The target in this study was a WYL domain-containing protein from an unclassified Streptomyces, possibly one domain of a longer chain; such domains are common in bacterial transcription regulators. Its binder was an antibody Fv, a paired heavy-chain and light-chain variable domain. Every structure and every outcome described here was computed by a model, and none was measured in a laboratory.

Target sequence: MSPKGWPVFGPFATDTEEIVAGWAKQLPYSDVRQLAHAIDTGEAVTVDYVATSGNRTLRTLSRLVLDPPHLEAWCHLRDAERVFTLSRIHGVMPG

Starting design, heavy-chain then light-chain: VH: QVQLVQSGAEVKKPGSSVKVSCKASGYTYKYSSMNWVRQAPGQGLEWMGEIDEENGATYYNEKFKAKATITADKSTSTAYMELSSLRSEDTAVYYCARSIGIRGRRLRYWGQGTTVTVSS VL: DIQMTQSPSSLSASVGDRVTITCRASQDIDDYLNWYQQKPGKAPKLLIYYADLLTSGVPSRFSGSGSGTDFTFTISSLQPEDIATYFCQQGDGLPFTFGGGTKVEIK

Co-folded model of the target and the binder:
């Protein structure tokens, strides 16, 4: 395994993992897998997000739609839909 | 990565029906709908209706509700639109398009179109 | 139904020109406005969604702006491959509706 737990050889478990991995290169594999799972199942997920302003917040997201370089989701902090940039996600944890 | 491939061109007589298919491959979205869009010769685009790809719910543009029947077969990843009681003004290119989005929606991926020509 | 009024219906411009197309919605649609390019004999292609977000792989010379009812699509420097008809479409409510289209030609 590589330093971030990335598979050295062999495919990702899902197409969603491969896409997320390609656009969120800052994430370790465990976070990529967790985000991809939330996208595929519709389960809620919490992300550590850095806005363009530099402000860092935890965002609980549901109803995720992957459209790189973006991730669209319902954001529970804002109680509204929001569009997130995949490369600005710096951590992923269960919702 | 998403590809939508439609069935081939059709030439039909007035009063008949036609069923156009749209086979999807590639990435599968949790939240998406398959839409049908009409473009008559030299004209703009008209949205005809959609089928929710998860639950199969349909919604039609009122203009086309009596003309079109939208269905899907999840096991083959194929959506269908049947046009009934064809008339010459039904001559058009018919597109399938997959929409994504939560509150606002966009037609992200398009099939190549199916030309239906209705002539006597 | 939400009516989309698009102007102009056609335009002719030189390579390198700035091209601007407008779209007006009959009611407030927030930023749920999409722009499509359709080349002759081809399916439409999504260029811009949510008024100003570029779809992956779309060149940066394409841009959009606006919210509410008034929206603008811009090609900053027209290229020969940009010959097409452009459509706006509101994605706020069903039925989805399109503008009448703008045919863009090179002088």
């Amino acid at each position: 395994m590589s330093p971030k737990g990335w598979p050295v050889f062999g495919p990702f478990a899902t197409d969603t993992e491969e896409i997320v991995a390609g656009w969120a290169k800052q994430l370790p594999y465990s976070d990529v897998r967790q985000l991809a799972h939330a996208i595929d199942t519709g389960e809620a997920v919490t992300v550590d997000y850095v806005a363009t302003s530099g402000n860092r917040t935890l965002r609980t997201l549901s109803r995720l739609v992957l459209d790189p370089p973006h991730l669209e989701a319902w954001c529970h902090l804002r109680d509204a839909e929001r569009v997130f940039t995949l490369s600005r996600i710096h951590g992923v944890m269960p919702g | 990565q998403v590809q939508l491939v439609q069935s081939g061109a059709e030439v039909k007589k007035p009063g008949s029906s036609v069923k156009v298919s749209c086979k999807a491959s590639g990435y599968t979205y949790k939240y998406s709908s398959m839409n049908w869009v009409r473009q008559a010769p030299g004209q703009g685009l008209e949205w005809m209706g959609e089928i929710d790809e998860e639950n199969g719910a349909t919604y039609y543009n009122e203009k086309f509700k009596a003309k079109a029947t939208i269905t899907a077969d999840k096991s083959t990843s194929t959506a269908y639109m049947e046009l009934s009681s064809l008339r010459s003004e039904d001559t058009a290119v018919y597109y399938c398009a997959r929409s994504i989005g939560i509150r606002g929606r966009r037609l992200r991926y398009w099939g190549q179109g199916t030309t239906v020509t209705v002539s006597s | 139904d939400i009516q989309m009024t698009q102007s102009p219906s056609s335009l002719s411009a030189s390579v390198g020109d700035r091209v601007t197309i407008t779209c007006r919605a009959s009611q407030d649609i927030d930023d749920y406005l999409n722009w499509y390019q359709q080349k002759p004999g081809k399916a439409p292609k999504l260029l811009i969604y949510y008024a100003d977000l570029l779809t992956s792989g779309v060149p940066s010379r394409f841009s959009g702006s606006g919210s509410g009812t008034d929206f603008t699509f811009t090609i900053s420097s027209l290229q020969p491959e940009d010959i097409a008809t452009y459509f706006c479409q509101q994605g706020d409510g069903l039925p989805f509706t399109f503008g009448g289209g703008t045919k863009v030609e090179i002088k």

Residues are numbered sequentially along each chain as shown, not by an antibody scheme. In its modelled pose, the starting design lay across a helix and neighbouring strands of the target. Heavy-chain Y27 hydrogen-bonded to target T16 and rested on I19. Y29 and Y31 lay against target V65, with Y29 also hydrogen-bonded to the backbone of L66. In the third heavy-chain loop, I100 and I102 covered V65 and its surroundings, the backbone of I102 hydrogen-bonded to E72, and R106 and R108 formed salt bridges with acidic target residues, both reaching D67 and R106 also E72. On the light-chain side, Y49 hydrogen-bonded to H70, Y50 to E72, and L53 sat on V83. Each round below tested substitutions on the best design so far, called the parent.

The first round tried heavy-chain Y29V/light-chain L53H. Against the target, this pair was predicted to make for an essentially unchanged binder, and the parent was kept. Valine only grazed V65 and L66, and the hydrogen bonds of Y29 to L66 and Y27 to T16 disappeared. Histidine 53 stayed on V83. New contacts from K30 to D40 and from Y31 to L64 may have offset the losses.

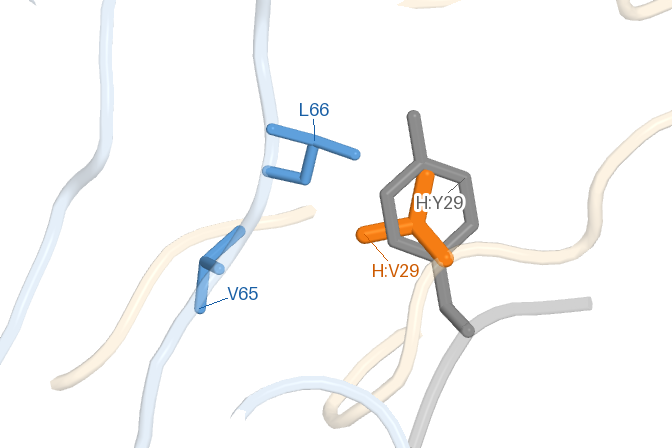
Heavy-chain Y29V beside target V65 and L66, with the old side chain in gray, the new one in orange and the target's residues in blue. In every panel, a dashed line is a polar contact in that particular model; the discussion ignores those that don't recur across predictions.

The next round paired heavy-chain I102L with light-chain S56P. Model output pointed to severely impaired binding, so the parent stayed. I102 had touched R63, V65, E72 and A73, while S56 only brushed W23 and P68. The variant could not be placed reliably, so its contacts cannot be read. Leucine is as large as isoleucine but branches further from the backbone, so shape may matter at 102; the proline could equally be responsible.

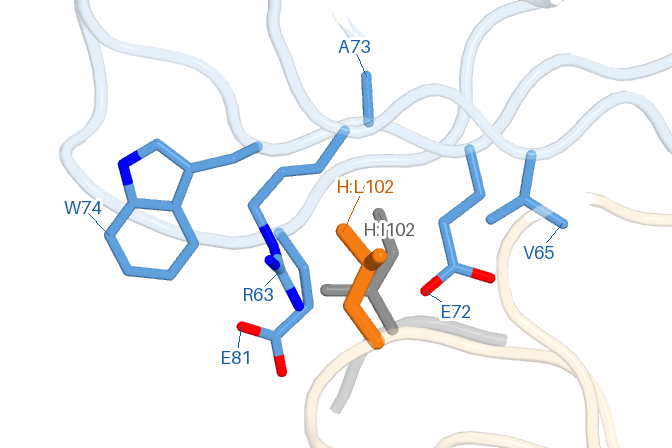
Heavy-chain I102L among target R63, V65, E72, A73, W74 and E81.

Light-chain Y49S/Y50H came next. In this variant, predicted recognition of the target was intact, about level with the parent, which was retained. Serine 49 lost the hydrogen bond to H70, and histidine 50 lost its contacts with E72 while keeping V83. Heavy-chain Y27 gained D15, but Y29 left V65 and I102 left A73. The contacts do not explain why so many losses cost so little.

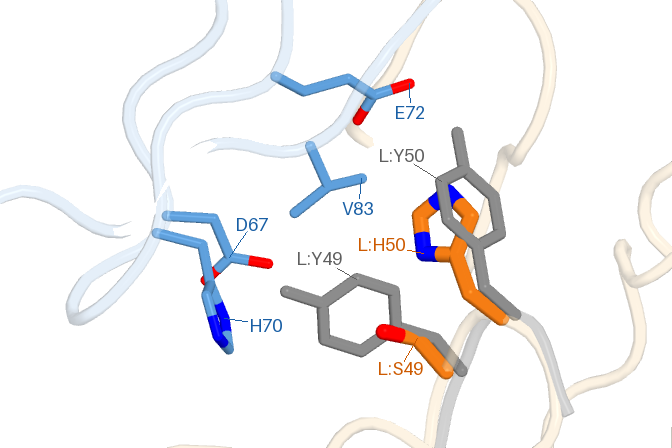
Light-chain Y49S and Y50H near target D67, H70, E72 and V83.

Another light-chain pair followed, Y50R/L53Q. The short version is likely worse binding, by prediction, and the parent was unchanged. Y50 had bridged E72 and V83, and L53 had also covered V83. No trustworthy pose was obtained for the variant. Arginine should be attracted to acidic E72, so charge does not account for the result; losing apolar or aromatic cover over V83 might, since the histidines tried earlier at both positions had stayed on that residue.

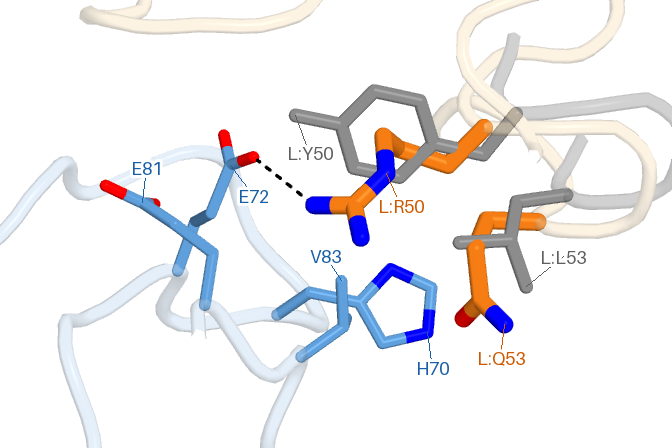
Light-chain Y50R and L53Q near target H70, E72, E81 and V83.

Heavy-chain E54K/I102V was then tested. The binder with this pair was predicted to underperform the parent, which was kept. E54 had no lasting contact with the target, whereas I102 sat at the centre of the interface. Valine is only slightly smaller than isoleucine, and the variant's placement was too uncertain to show what changed. The contacts therefore give no explanation.

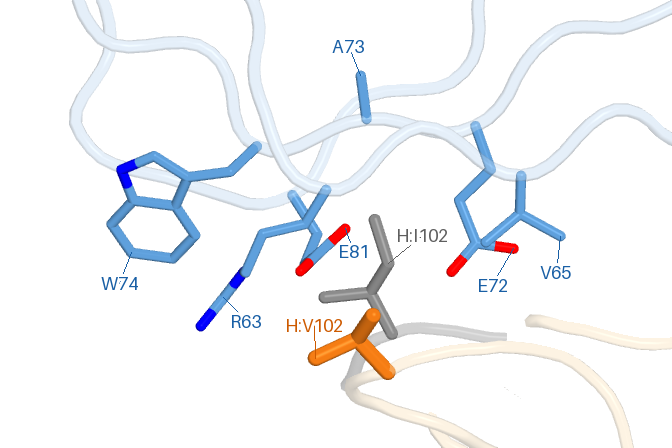
Heavy-chain I102V among target R63, V65, E72, A73, W74 and E81.

The third light-chain loop was the subject of G93D/L94P. Think of the pair as a predicted downgrade to binding; the parent stood. Neither position met the target before or after. Yet heavy-chain I102 lost its backbone hydrogen bond to E72 and its contact with A73, while K30 gained only G42. The effect was probably indirect, perhaps because exchanging a flexible glycine and introducing a rigid proline altered the loop.

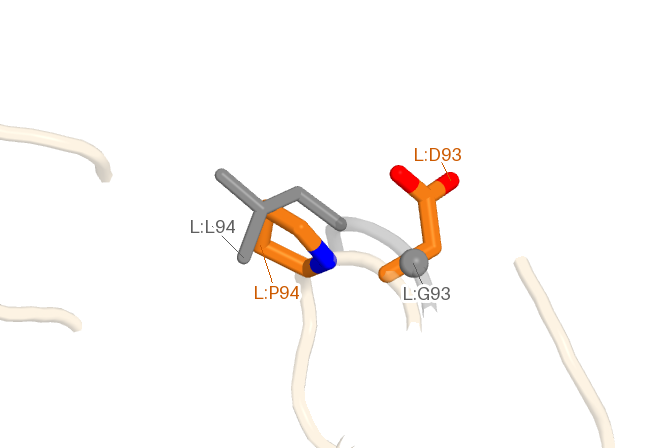
Light-chain G93D and L94P, with no target residue close enough to be drawn.

Heavy-chain K30R/G104R followed. Against the target, the pair was predicted to make for a better binder, and it became the new parent. K30 had only skimmed I39, D40 and T41; arginine 30 hydrogen-bonded to the backbone of D40 and lay against T41 and G42. Arginine can form more hydrogen bonds than lysine, which may have helped. Position 104 went from grazing E72 to no lasting contact, while I102 gave up V65 for W74 and E81. The two substitutions were not separated.

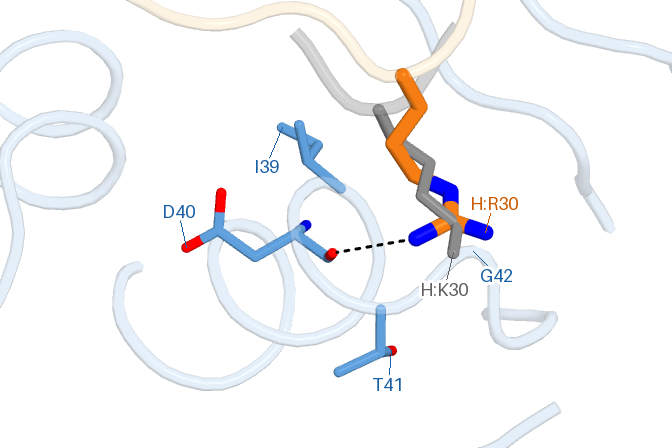
Heavy-chain K30R near target I39, D40, T41 and G42.

On this parent, heavy-chain Y27L/G101A was tried. Model output indicated badly impaired binding, and the parent remained. Y27 had hydrogen-bonded to T16 and rested on I19; G101 had merely brushed V65 and E72. Leucine is greasy but has no hydroxyl, so it cannot replace that hydrogen bond, a likely part of the problem. The variant had no dependable pose, and the added methyl at 101 may also have contributed.

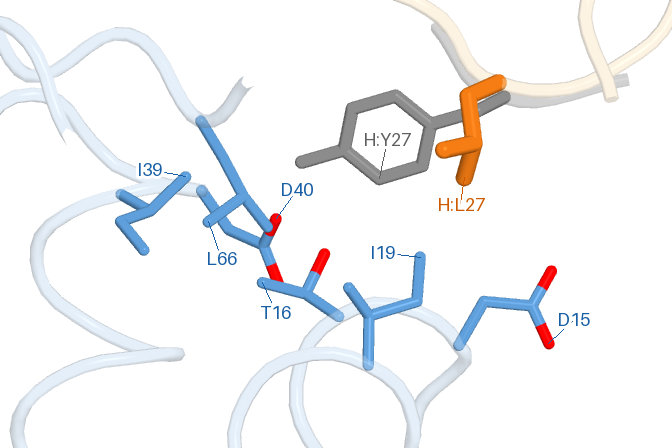
Heavy-chain Y27L near target D15, T16, I19, I39, D40 and L66.

Heavy-chain G101K/I102L put two substitutions side by side. In this variant, predicted recognition of the target was far poorer, and the parent was kept. I102 had by now been contacting R63, E72, A73, W74 and E81, with its backbone bonded to E72. The new pose was unreliable. Leucine's different branching may again have fitted badly, but lysine is also much bulkier than glycine, and the pair cannot be untangled.

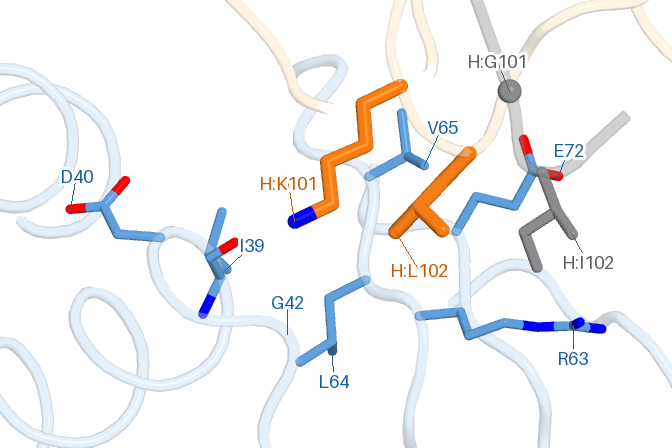
Heavy-chain G101K and I102L, the variant laid onto the earlier design's pose, near target I39, D40, G42, R63, L64, V65 and E72.

The next round changed two arginines, in heavy-chain R103I/R106Y. In short, binding was likely to be much worse, according to the prediction, and the parent stayed. R103 had formed a salt bridge with E81, and R106 with both D67 and E72. Neither isoleucine nor tyrosine carries a positive charge, so the loss of these attractions is a reasonable explanation, though the variant's own pose was not dependable.

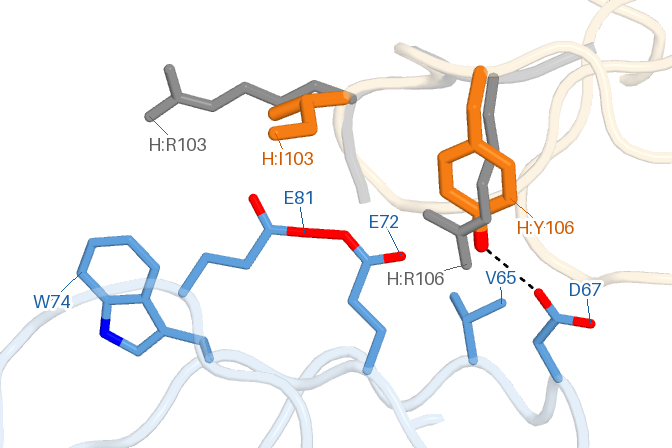
Heavy-chain R103I and R106Y near target V65, D67, E72, W74 and E81.

Heavy-chain I102V returned, now with light-chain L54F. The binder with this pair was predicted to outbind the parent and replaced it. Valine's backbone hydrogen-bonded to R63 as well as E72, and its side chain kept A73 and E81 while leaving W74. Phenylalanine 54, like leucine, only skimmed P69 and H70. The additional backbone bond may have helped. I102V had fared poorly alongside E54K in an earlier parent, so its value seems to depend on context.

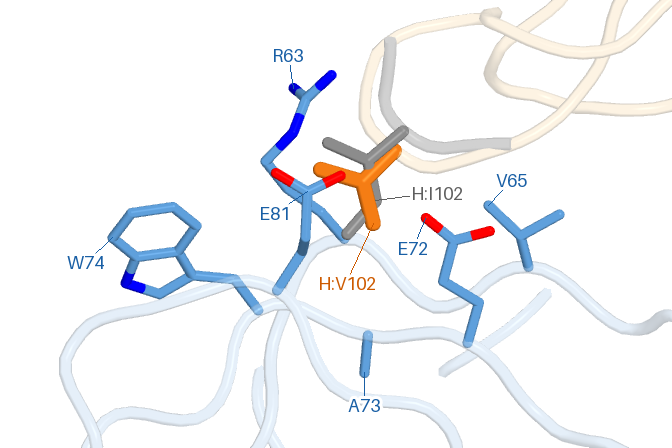
Heavy-chain I102V among target R63, V65, E72, A73, W74 and E81.

Heavy-chain R106E/light-chain F54K was tested next. Think of it as a large predicted downgrade to binding; the parent was retained. R106 had paired with D67 and E72, and glutamate would set a negative charge beside two others, so repulsion is a plausible cause. F54 had made only glancing contact, but the effect of lysine there was not isolated, and the pose was uncertain.

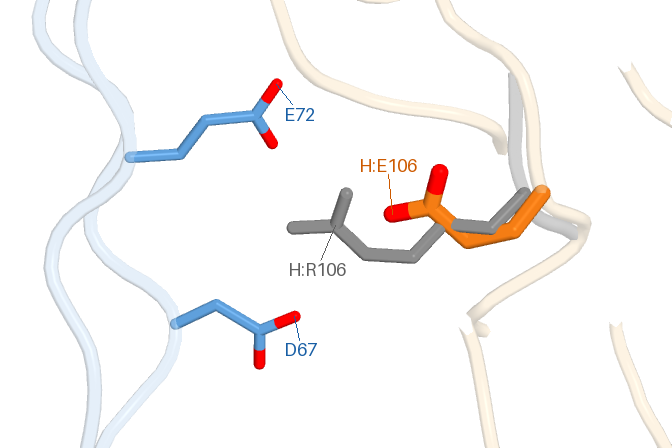
Heavy-chain R106E, the variant laid onto the earlier design's pose, near target D67 and E72.

Light-chain Y49S came back, this time with L53F. Against the target, the pair was predicted to make for a far worse binder, and the parent stood. Serine lost the hydrogen bond to H70; phenylalanine kept V83 but left H70. Heavy-chain Y29 also lost L66, and light-chain S56 lost W23. Since Y49S had been tolerated beside Y50H, the greater bulk of phenylalanine may be the larger problem.

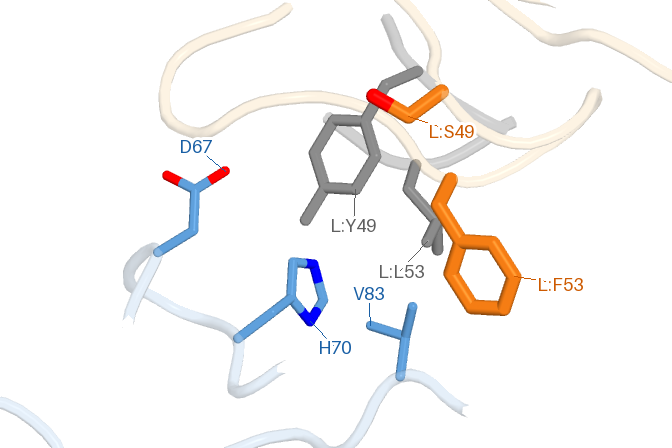
Light-chain Y49S and L53F near target D67, H70 and V83.

Light-chain Y32A/S56I followed. Model output suggested essentially unaltered binding, and the parent was kept. Y32 had hydrogen-bonded to E81, and alanine reached nothing. Isoleucine 56 remained on W23, as serine had. Its larger apolar surface against that aromatic residue may have compensated for the lost bond.

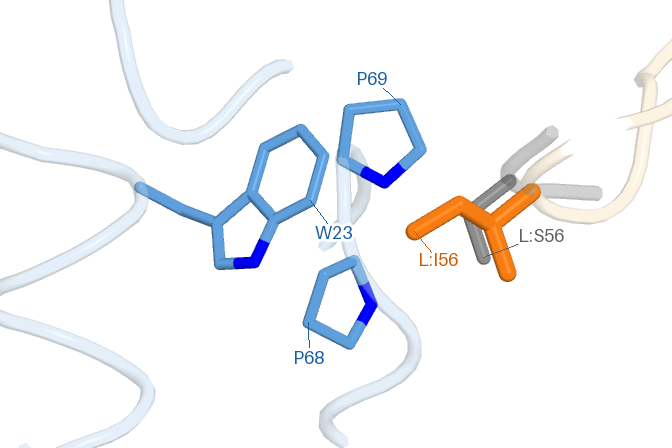
Light-chain S56I near target W23, P68 and P69.

Heavy-chain Y29P/light-chain F54L came next. In this variant, predicted recognition was poorer, and the parent stayed. Proline 29 lost both V65 and L66, and Y27 moved from T16 and I19 to L66, while Y31 gained L64. Leucine 54 still only skimmed P69 and H70. Valine at 29 had been tolerated, so proline's rigidity, rather than the missing tyrosine alone, may have disturbed the loop.

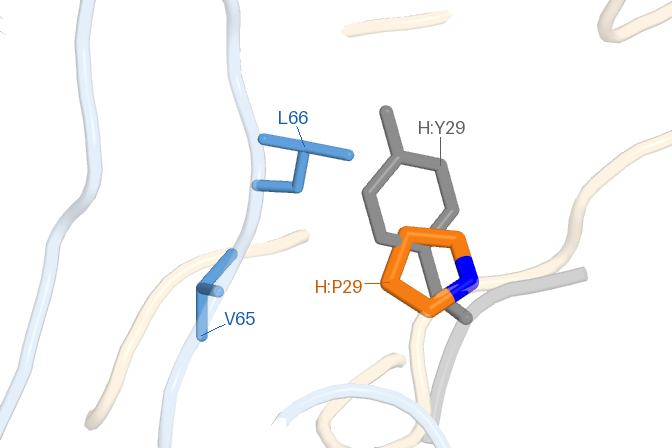
Heavy-chain Y29P near target V65 and L66.

Heavy-chain I100V was then joined with light-chain Y32V. The short version is likely worse binding, as modelled, and the parent was unchanged. I100 had lain firmly against V65 and D67; the smaller valine barely reached them. Valine 32 lost E81, but alanine there had been tolerated beside S56I. The reduced apolar cover at 100 is therefore a suspect, not a proven cause.

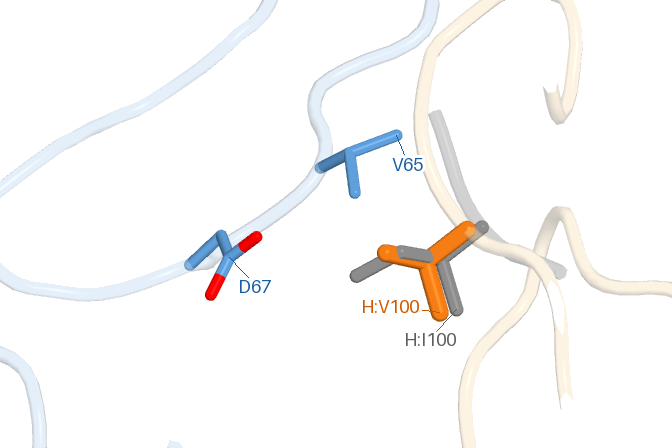
Heavy-chain I100V near target V65 and D67.

Heavy-chain Y27S/G101E was tried next. The binder with this pair was predicted to fall far behind the parent, which was kept. Serine 27 touched nothing, whereas glutamate 101 rested on I19 and hydrogen-bonded to W23. The whole pose had changed, which limits any comparison of contacts. Serine is probably too small to do tyrosine's work, but glutamate may have driven the shift.

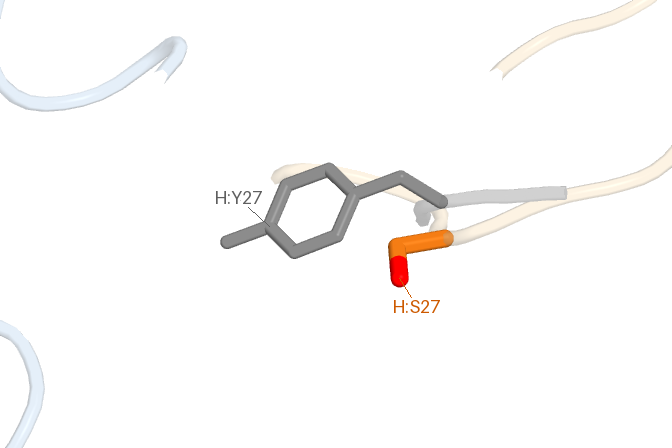
Heavy-chain Y27S, the old binder laid onto the new pose, with no target residue close enough to be drawn.

Heavy-chain E53P/E54K altered two neighbouring acidic residues. Think of the pair as a predicted upgrade to binding; it became the new parent. Neither position touched the target before or after, but R105 gained a salt bridge with E81. Removing two negative charges may suit this acidic part of the target, though only indirectly. E54K had done poorly beside I102V in an earlier parent, so no general credit is due to it.

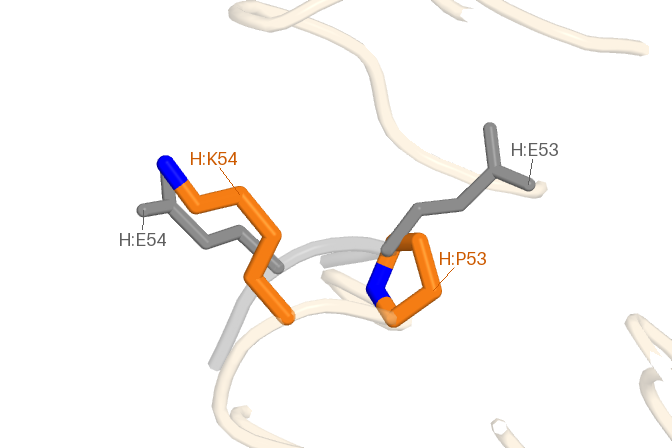
Heavy-chain E53P and E54K, with no target residue close enough to be drawn.

That parent was the best design overall, predicted to bind far better than the starting one. It carries heavy-chain K30R, E53P, E54K, I102V and G104R, and light-chain L54F.

Final design, heavy-chain then light-chain: VH: QVQLVQSGAEVKKPGSSVKVSCKASGYTYRYSSMNWVRQAPGQGLEWMGEIDPKNGATYYNEKFKAKATITADKSTSTAYMELSSLRSEDTAVYYCARSIGVRRRRLRYWGQGTTVTVSS VL: DIQMTQSPSSLSASVGDRVTITCRASQDIDDYLNWYQQKPGKAPKLLIYYADLFTSGVPSRFSGSGSGTDFTFTISSLQPEDIATYFCQQGDGLPFTFGGGTKVEIK

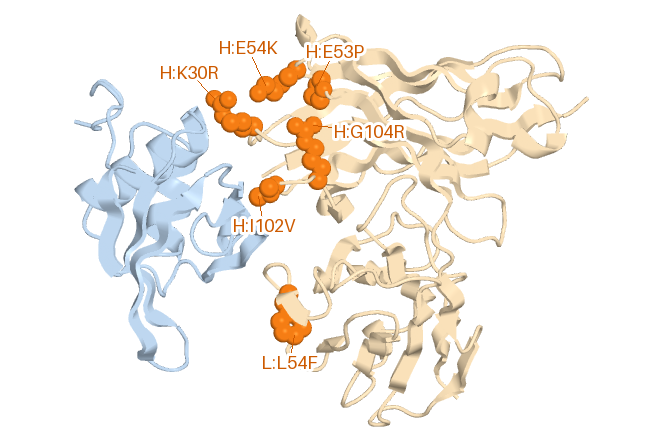
The whole final complex, target in pale blue and binder in pale orange, with the side chains that differ from the start shown as orange spheres.

What the predictions favor for this target is positive charge set around a modest apolar core. Target D67, E72 and E81 call for arginines from the third heavy-chain loop. R106 is the clearest case: both replacements, one neutral and one acidic, came with large predicted losses, though each had a partner. R105 and R108 also form salt bridges in the final model, but neither was tested by substitution. Heavy-chain 30 appears to suit arginine, which reaches the D40 to G42 turn.

Heavy-chain 27 seems to need tyrosine, for T16 and I19; leucine and serine both accompanied large losses. Position 102 favors a side chain branched next to the backbone, valine or isoleucine, and leucine is best avoided. Isoleucine at 100 is the safer choice over V65. Glycine at 101 is prudent, since alanine, lysine and glutamate all accompanied large losses, always beside a change at 27 or 102. At 29, valine was tolerated and proline was not favored.

In the light chain, tyrosine at 50 and leucine at 53 cover V83. Histidine was tolerated at each, while arginine at 50 and glutamine or phenylalanine at 53 appeared in poorer variants. Positions 32, 49 and 56 look more permissive, depending on their partners. Finally, residues that never touch the target still deserve care, because changes at light-chain 93 and 94 and at heavy-chain 53 and 54 were accompanied by shifts in contacts elsewhere.